Mutations in an antibody Fv against quinol monooxygenase YgiN

The target is quinol monooxygenase YgiN from Microbacteriaceae: MTLRHVVTWTFAEPDPAARMRQLLEFKALLDALPPVIPEILALEVGINELYPDANWHITLVSEFADQAALERYQVHPAHKAVIEHNRGRTSGRAAVDFTVA

The starting antibody Fv is: VH: EVQLVQSGAEVKKPGASVKVSCKASGYTSDYDYIHWVRQAPGQGLEWIGGIEPGSEVTKYRQKFQGRVTMTADTSTSTVYMELSSLRSEDTAVYYCARTTVYYEGGKITALIDVWGQGTLVTVSS VL: DVQVTQSPSSLSASVGDRVTITCRSSQSKSRLKSKTFLSWYLHKPGKAPQLLIYEVSNRLSGVPDRFSGSGSGTDFTLTISSLQPEDFATYYCMQNGARRLTFGQGTKVEIK

Modelled complex:
């Protein structure tokens, strides 16, 4: 049994080229976390490729042993650094956490 | 500059346990993940497992699950690796290695670049 | 789990030769594909392993530019453009997948 942590964001930047640069930066930071944060069992980041007028911009799909592991991840200095770098850029956040076998 | 200093060589009989220490000197963080890697005579490098000192979250290679325990004492900046039920094939040089994390220009880089000097563990009848 | 296979297991070369070592990694069975980090190490008897290349192609500060790394996907290469006397050693690729390290079996570079 593991915990799946899924987060999806919208970014506020209206210019598509500038927004894409911000999305690539955010993805690169998130992608670098697994070798740093031991609680991460798996992590994948996807930037939206379809339906640009309807879909959100970027998603994180990750896996943790349990809720306690997820909470340690959220306060880890590397995670805080990613959040601080991204501060003020997002305009929406949605999260779903669920157990998988 | 960070250095890792390991405890001295050990000679053990089959069935015994060994506990190797790895002390960090210089500036360190309780979030700096420590790996343990060994090399038996005539063999390549073999990862054993690792520990984050502050949380004591561990990952062990399956081969060692049930025989290895890693612990940390953050007050002394020291991690320990204990290997039990020793066999002759456990004769090896055991290394600890630290992950260094760099936060630069919107980029995170993790390197395993700081290694201890190694500890020879000999298991013989 | 991830498997890492190095080729060749040993080679003989002379000072000044170009040396190429390859590394092939398998993919994890996990449904999620975390970014994989591949590094190259140099190891001499009686000394700790030394990091040479990280993230496929980046030289660690102080590593001579005769060392270069390349590759993508599952296939990676370490090249030593002009072998020096101090380069006779065993070389390992290492994959760091979510804090699990996997070393290749090593490539011993010997003097001809």
């Amino acid at each position: 049994m593991t915990l799946r942590h899924v987060v999806t964001w919208t970014f506020a930047e209206p210019d598509p080229a500038a927004r894409m640069r911000q999305l690539l930066e955010f993805k690169a930071l998130l992608d670098a976390l697994p070798p740093v944060i031991p609680e991460i069992l798996a992590l994948e980041v996807g930037i939206n490729e379809l339906y640009p007028d309807a879909n959100w911009h970027i998603t994180l799909v990750s896996e943790f042993a349990d809720q306690a592991a997820l909470e340690r991840y959220q306060v880890h200095p590397a995670h805080k650094a990613v959040i601080e770098h991204n501060r003020g850029r997002t305009s929406g956040r949605a999260a779903v956490d669920f157990t998988v076998a | 500059e960070v250095q890792l200093v390991q405890s001295g060589a050990e000679v053990k009989k089959p069935g015994a346990s060994v506990k190797v220490s790895c002390k960090a000197s210089g500036y360190t963080s309780d979030y700096d993940y420590i790996h343990w890697v060994r090399q038996a005579p005539g063999q390549g490098l073999e990862w054993i497992g690792g520990i984050e000192p502050g949380s004591e979250v561990t990952k062990y290679r399956q081969k060692f699950q049930g025989r290895v325990t890693m612990t940390a004492d953050t007050s002394t900046s020291t991690v320990y690796m204990e290997l039990s039920s020793l066999r002759s094939e456990d004769t090896a040089v055991y290394y600890c290695a630290r992950t260094t994390v760099y936060y630069e220009g919107g980029k995170i880089t993790a390197l395993i670049d700081v290694w201890g000097q190694g500890t020879l563990v000999t298991v013989s009848s | 789990d991830v498997q890492v296979t190095q080729s060749p297991s040993s080679l003989s070369a002379s000072v000044g030769d170009r040396v190429t070592i390859t590394c092939r990694s398998s993919q994890s069975k996990s449904r999620l594909k975390s970014k994989t980090f591949l590094s190259w190490y140099l190891h001499k008897p009686g000394k700790a392993p030394q990091l040479l290349i990280y993230e496929v192609s980046n030289r660690l500060s102080g590593v001579p530019d005769r060392f270069s790394g390349s590759g993508s996907g599952t296939d990676f290469t370490l090249t030593i453009s002009s072998l020096q006397p101090e380069d006779f050693a065993t070389y390992y690729c290492m994959q760091n997948g979510a804090r699990r390290l996997t070393f290749g079996q090593g490539t011993k570079v010997e003097i001809k």

The site runs from a target helix bearing L29 and A32, through a loop containing P34, P35, V36, P38 and E39, into a strand bearing A42 to E44. Target H76 and a helix spanning P77 to H85 lie alongside. Binder residues are marked heavy or light, and numbering is sequential along each chain.

All structures and binding effects here come from computation rather than measurement. Each mutant is compared with the template, the best design so far, and its mutations are dropped unless it becomes the new template.

Is it true that heavy Y31→D with heavy I108→L would impair recognition? True, predicted recognition is severely impaired. In the template, heavy Y31 rests against target H76 and P77, and heavy I108 against target L29 and A32. The mutant cannot be placed reliably on the target, so its contacts are unknown, and neither mutation can be blamed alone.

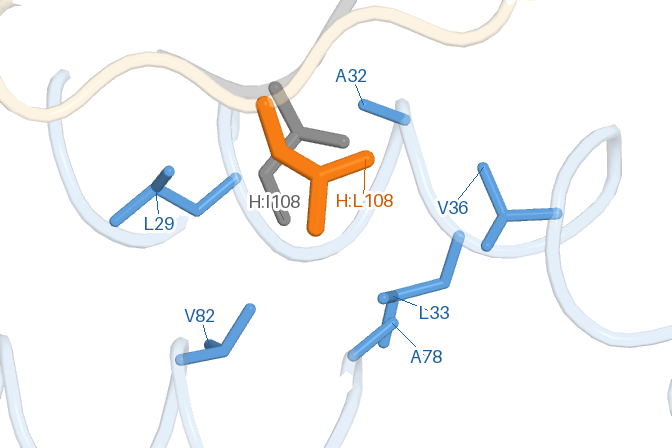
Heavy I108→L is shown with the old side chain gray, the new one orange, and target residues including L29 and A32 blue. Here and below, any dashes link polar atoms that lie close in one sampled model; the description keeps to bonds found in a majority of the models.

Might light R99→A make this a weaker binder? Not weaker; it is predicted to be far stronger, and becomes the template. The arginine lies against target P38, whereas alanine meets P35, and heavy K59 gains a hydrogen bond to the backbone of target I40. Removing a long, charged side chain may let the antibody settle better around this proline-rich loop.

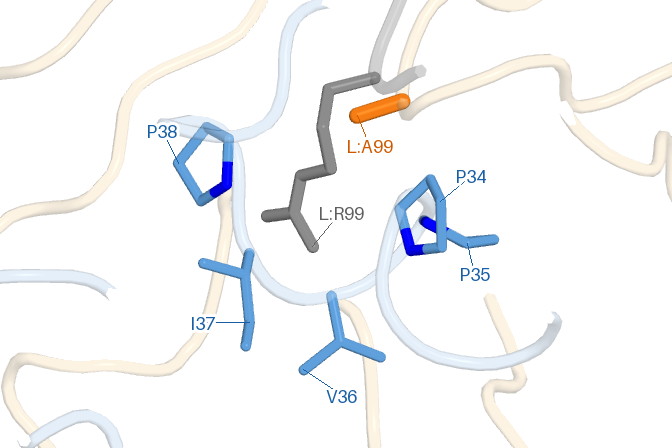
Light R99→A is shown beside target P34 to P38.

Would ordering light L32→F with light L38→F give a better binder? No, an equivalent one is predicted. Light L32 touches target R4, A42, E44, V61 and S62, and phenylalanine adds L43 to these without evident benefit. Light position 38 has no lasting target contact with either side chain.

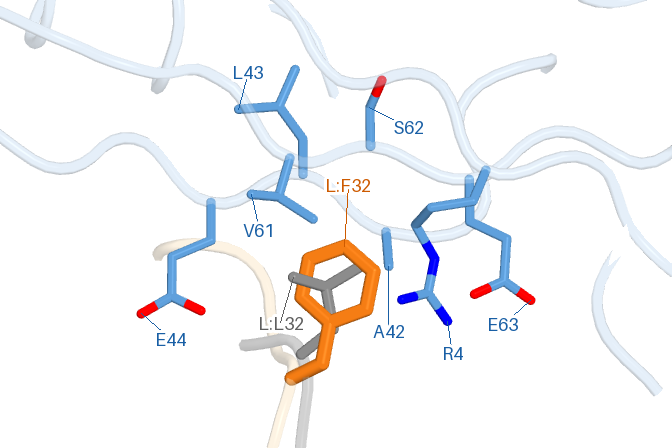
Light L32→F is shown with target R4, A42 to E44, and V61 to E63.

Does heavy E52→R with heavy Y103→L damage the interface? No, predicted binding holds. Arginine turns a likely repulsion from target E39 into a salt bridge but loses the hydrogen bond to H76, while heavy S55 gains one to target E39. Leucine keeps the tyrosine's contact with target A81 but loses A78. These effects may cancel, or each may be small.

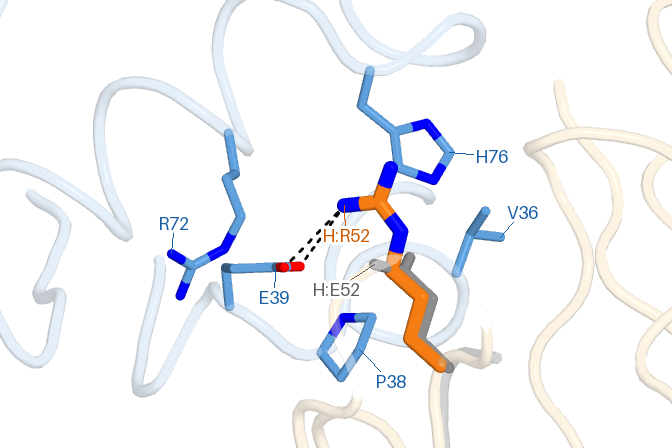
Heavy E52→R is shown near target P38, E39 and H76.

Does heavy A110→L sacrifice binding strength? Yes, a great deal of predicted strength is lost. Alanine only grazes target P35 and V36, while leucine presses against both. More contact need not be better: the space probably suits a small residue, and a bulky one may strain the fit.

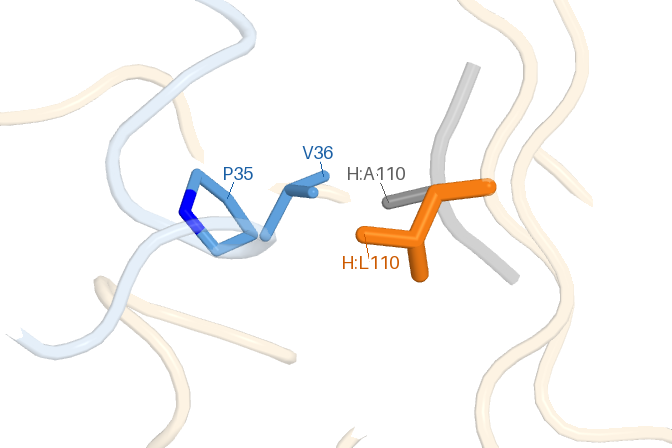
Heavy A110→L is shown with target P35 and V36.

Heavy V57→T with heavy V101→A would impair recognition: true? Not true; modelled recognition stays steady. Threonine, similar to valine in shape, stays against target P38 and replaces packing against E39 with a hydrogen bond. Heavy position 101 still reaches target V36 as alanine, so little seems lost.

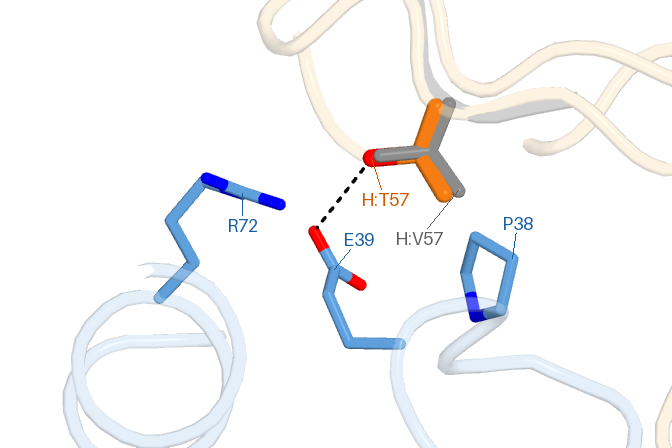
Heavy V57→T is shown near target P38, E39 and R72.

Could heavy I108→D make the binder weaker? Yes, far weaker in the prediction. Isoleucine nestles against target L29 and A32, whereas aspartate only skims A32, V36 and A78, and heavy Y103 loses its contact with target A78. A carboxylate is costly to take out of water, and this nonpolar patch probably offers nothing in return.

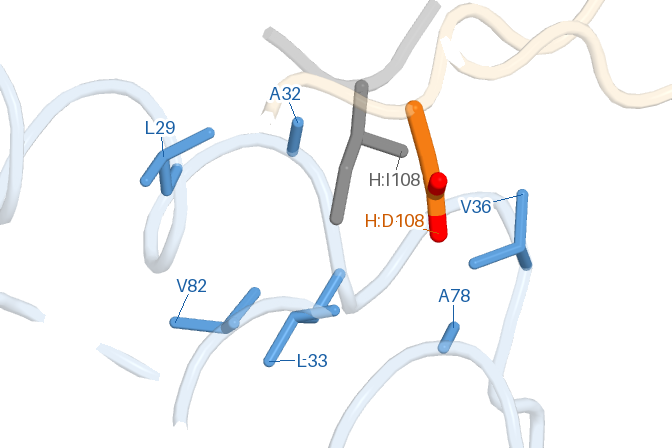
Heavy I108→D is shown among target L29, A32, V36 and A78.

Would heavy G105→Y yield a better binder than the template? No, the two are computed to be equivalent. Glycine has no stable contact, while tyrosine leans on target H85 and hydrogen-bonds to R89. The contacts do not explain why this brings no gain.

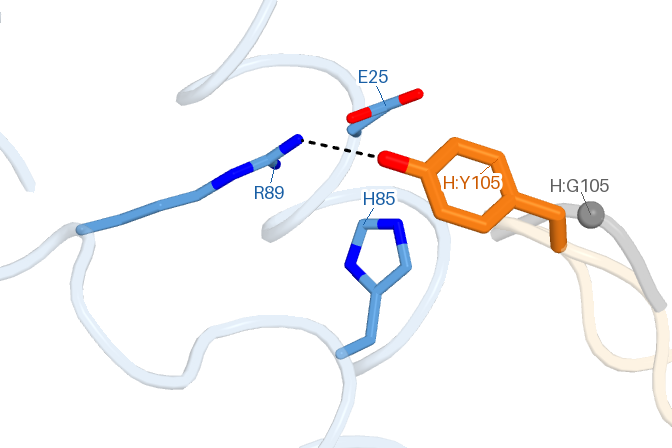
Heavy G105→Y is shown with target E25, H85 and R89.

Is the interface damaged by light S34→T? No, binding is expected to benefit, and this mutant becomes the template. Both side chains allow a hydrogen bond to the backbone of target L43, but threonine also touches P34. Its extra methyl group plausibly supplies nonpolar contact with the proline ring.

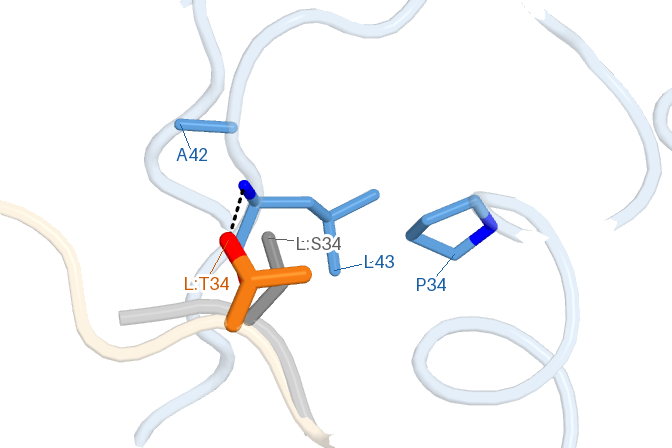
Light S34→T is shown beside target P34, A42 and L43.

Does heavy Y31→W cost binding strength? No, predicted strength is preserved. Tryptophan keeps the tyrosine's contacts with target H76 and P77 and extends to V75. Either aromatic ring appears to cover this surface adequately.

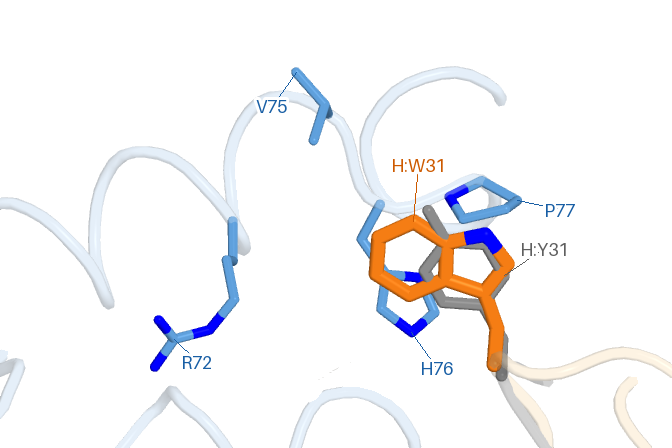
Heavy Y31→W is shown with target V75, H76 and P77.

Is it true that heavy T99→G would impair recognition? True, computed recognition is impaired. Threonine just brushes target P35, and glycine has no consistent contact. So faint a contact hardly explains the loss; threonine may help shape heavy CDR3, the third binding loop, which glycine would make more flexible.

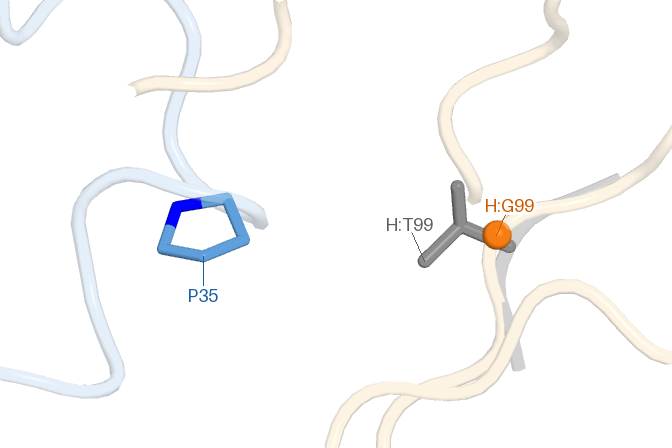
Heavy T99→G is shown near target P35.

Might light R31→Y weaken the binder? Not weaker, just equivalent in the prediction. Arginine sits near the like charge of target R4, whereas tyrosine rests against that residue, and light K33 gains contact with target E44. The repulsion is perhaps too mild for its removal to matter.

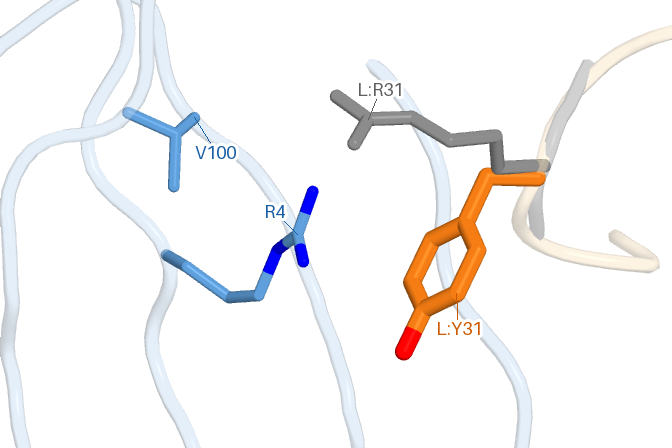
Light R31→Y is shown with target R4 and V100.

Would ordering heavy T99→R give a better binder? No, a worse one is predicted. In place of threonine's faint touch on target P35, arginine contacts V36 and hydrogen-bonds to its backbone, but light N96 loses contact with target P35. Since glycine also fares worse, this position seems to favor a compact side chain that supports its surroundings without crowding them.

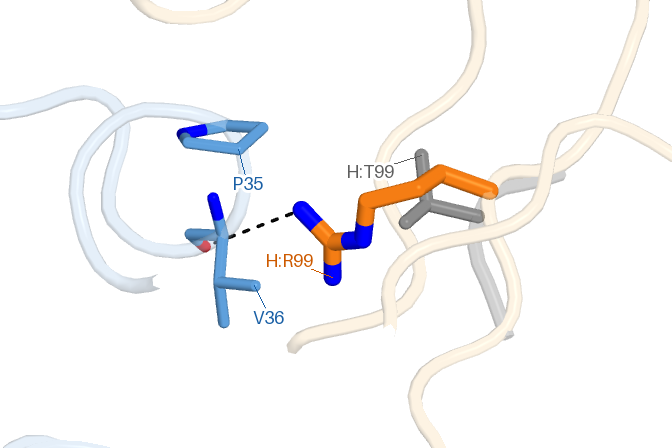
Heavy T99→R is shown beside target P35 and V36.

Does heavy Y33→L with heavy G106→H harm the interface? No, predicted binding benefits, and both mutations enter the template. Leucine keeps the tyrosine's contact with target P38 and adds V36. Histidine lies against target E25 and H85, which glycine scarcely reaches. Either change could improve the fit, and no mutant separates them.

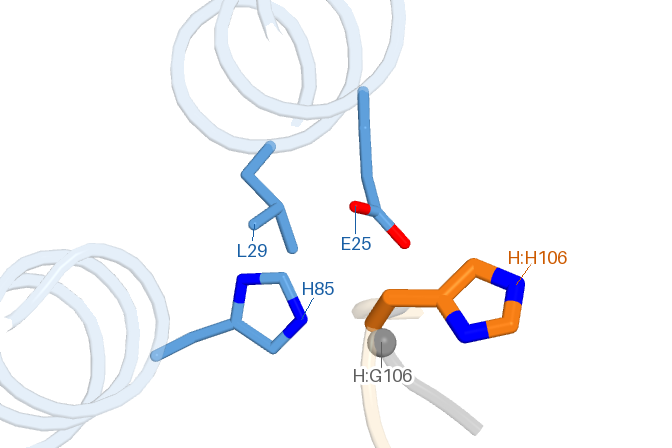
Heavy G106→H is shown with target E25, L29 and H85.

Does heavy G105→Y sacrifice strength on this template? No, modelled strength is preserved. Glycine now grazes target H85, while tyrosine finds no stable partner. With the same outcome whether or not the ring reaches the target, this position seems to contribute little.

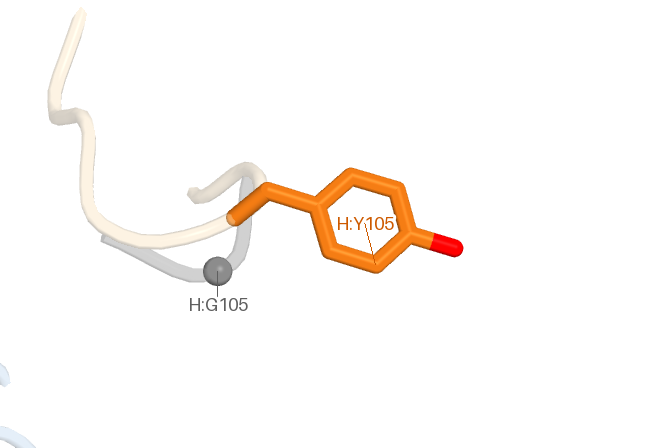
Heavy G105→Y is shown, with no target residue near enough to be drawn.

Light T34→Y would impair recognition: true? Not true; predicted recognition stays steady. Tyrosine keeps the contact with target P34 but loses the hydrogen bond to L43. Light K33 may compensate, as its backbone trades a hydrogen bond to target E44 for one to the L43 backbone. Contact with target P34 is what threonine and tyrosine share and serine lacks.

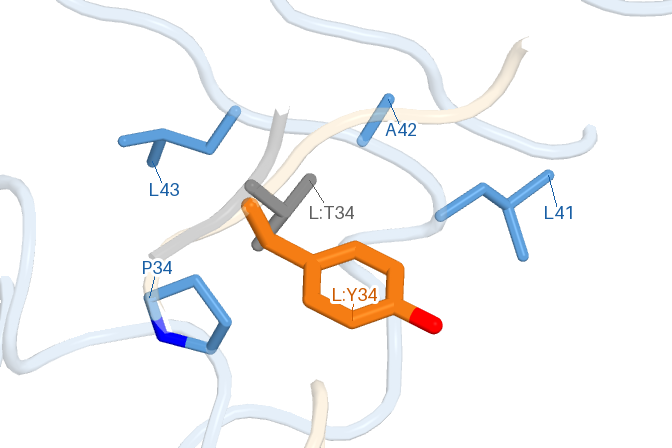
Light T34→Y is shown near target P34 and L41 to L43.

Could heavy Y103→L on its own make a weaker binder? Not weaker; it is expected to be equivalent. Leucine again keeps target A81 and gives up A78, so that contact looks dispensable. This suggests that heavy E52→R, its partner on an earlier template, is also roughly neutral.

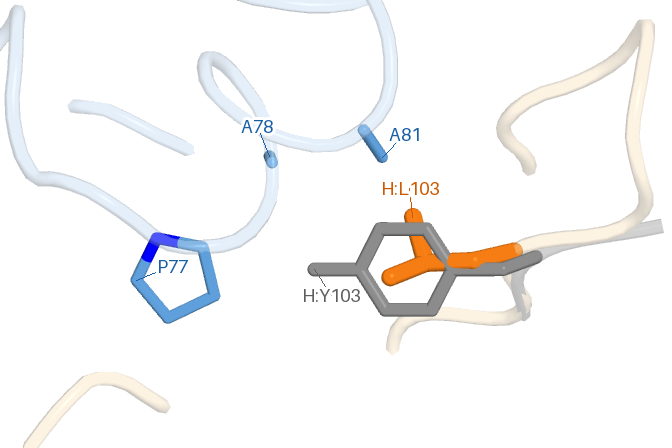
Heavy Y103→L is shown with target P77, A78 and A81.

Would light L32→F alone give a better binder? No, computed binding is equivalent. Phenylalanine retains leucine's contacts with target A42, E44, V61 and S62 and adds R4 and E63. Leucine apparently already provides the useful coverage of these strands.

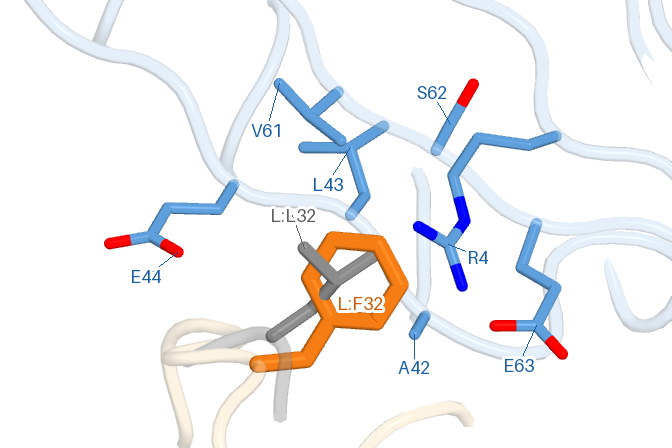
Light L32→F is shown against target R4, A42 to E44, and V61 to E63.

The best design overall carries light R99→A, light S34→T, heavy Y33→L and heavy G106→H, and is predicted to bind far better than the start: VH: EVQLVQSGAEVKKPGASVKVSCKASGYTSDYDLIHWVRQAPGQGLEWIGGIEPGSEVTKYRQKFQGRVTMTADTSTSTVYMELSSLRSEDTAVYYCARTTVYYEGHKITALIDVWGQGTLVTVSS VL: DVQVTQSPSSLSASVGDRVTITCRSSQSKSRLKTKTFLSWYLHKPGKAPQLLIYEVSNRLSGVPDRFSGSGSGTDFTLTISSLQPEDFATYYCMQNGAARLTFGQGTKVEIK

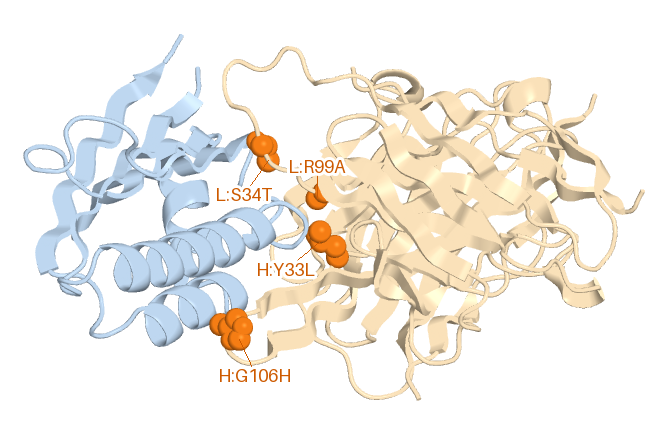
The whole final complex is shown with the target pale blue, the binder pale orange, and side chains that differ from the start as orange spheres.

The predictions favor a close, mostly nonpolar fit around the target loop from P34 to P38. That means small residues at light 99 and heavy 110, threonine at heavy 99, and a residue at light 34 that reaches target P34, such as threonine or tyrosine. Light F37 and light N96 also meet target P35, while heavy K59 and light T34 hydrogen-bond to the target backbone.

On the helices, they favor hydrophobic isoleucine at heavy 108 against target L29 and A32, and accept either tyrosine or tryptophan at heavy 31. Histidine at heavy 106 is supported only as a pair with leucine at heavy 33. On the strands, leucine or phenylalanine serves at light 32.

The choices to avoid are aspartate at heavy 108, bulk at heavy 110, arginine at light 99, glycine or arginine at heavy 99, and heavy Y31→D combined with heavy I108→L. Larger rings at heavy 31, heavy 105 and light 32, or relief of like charges at heavy 52 and light 31, bring no predicted gain.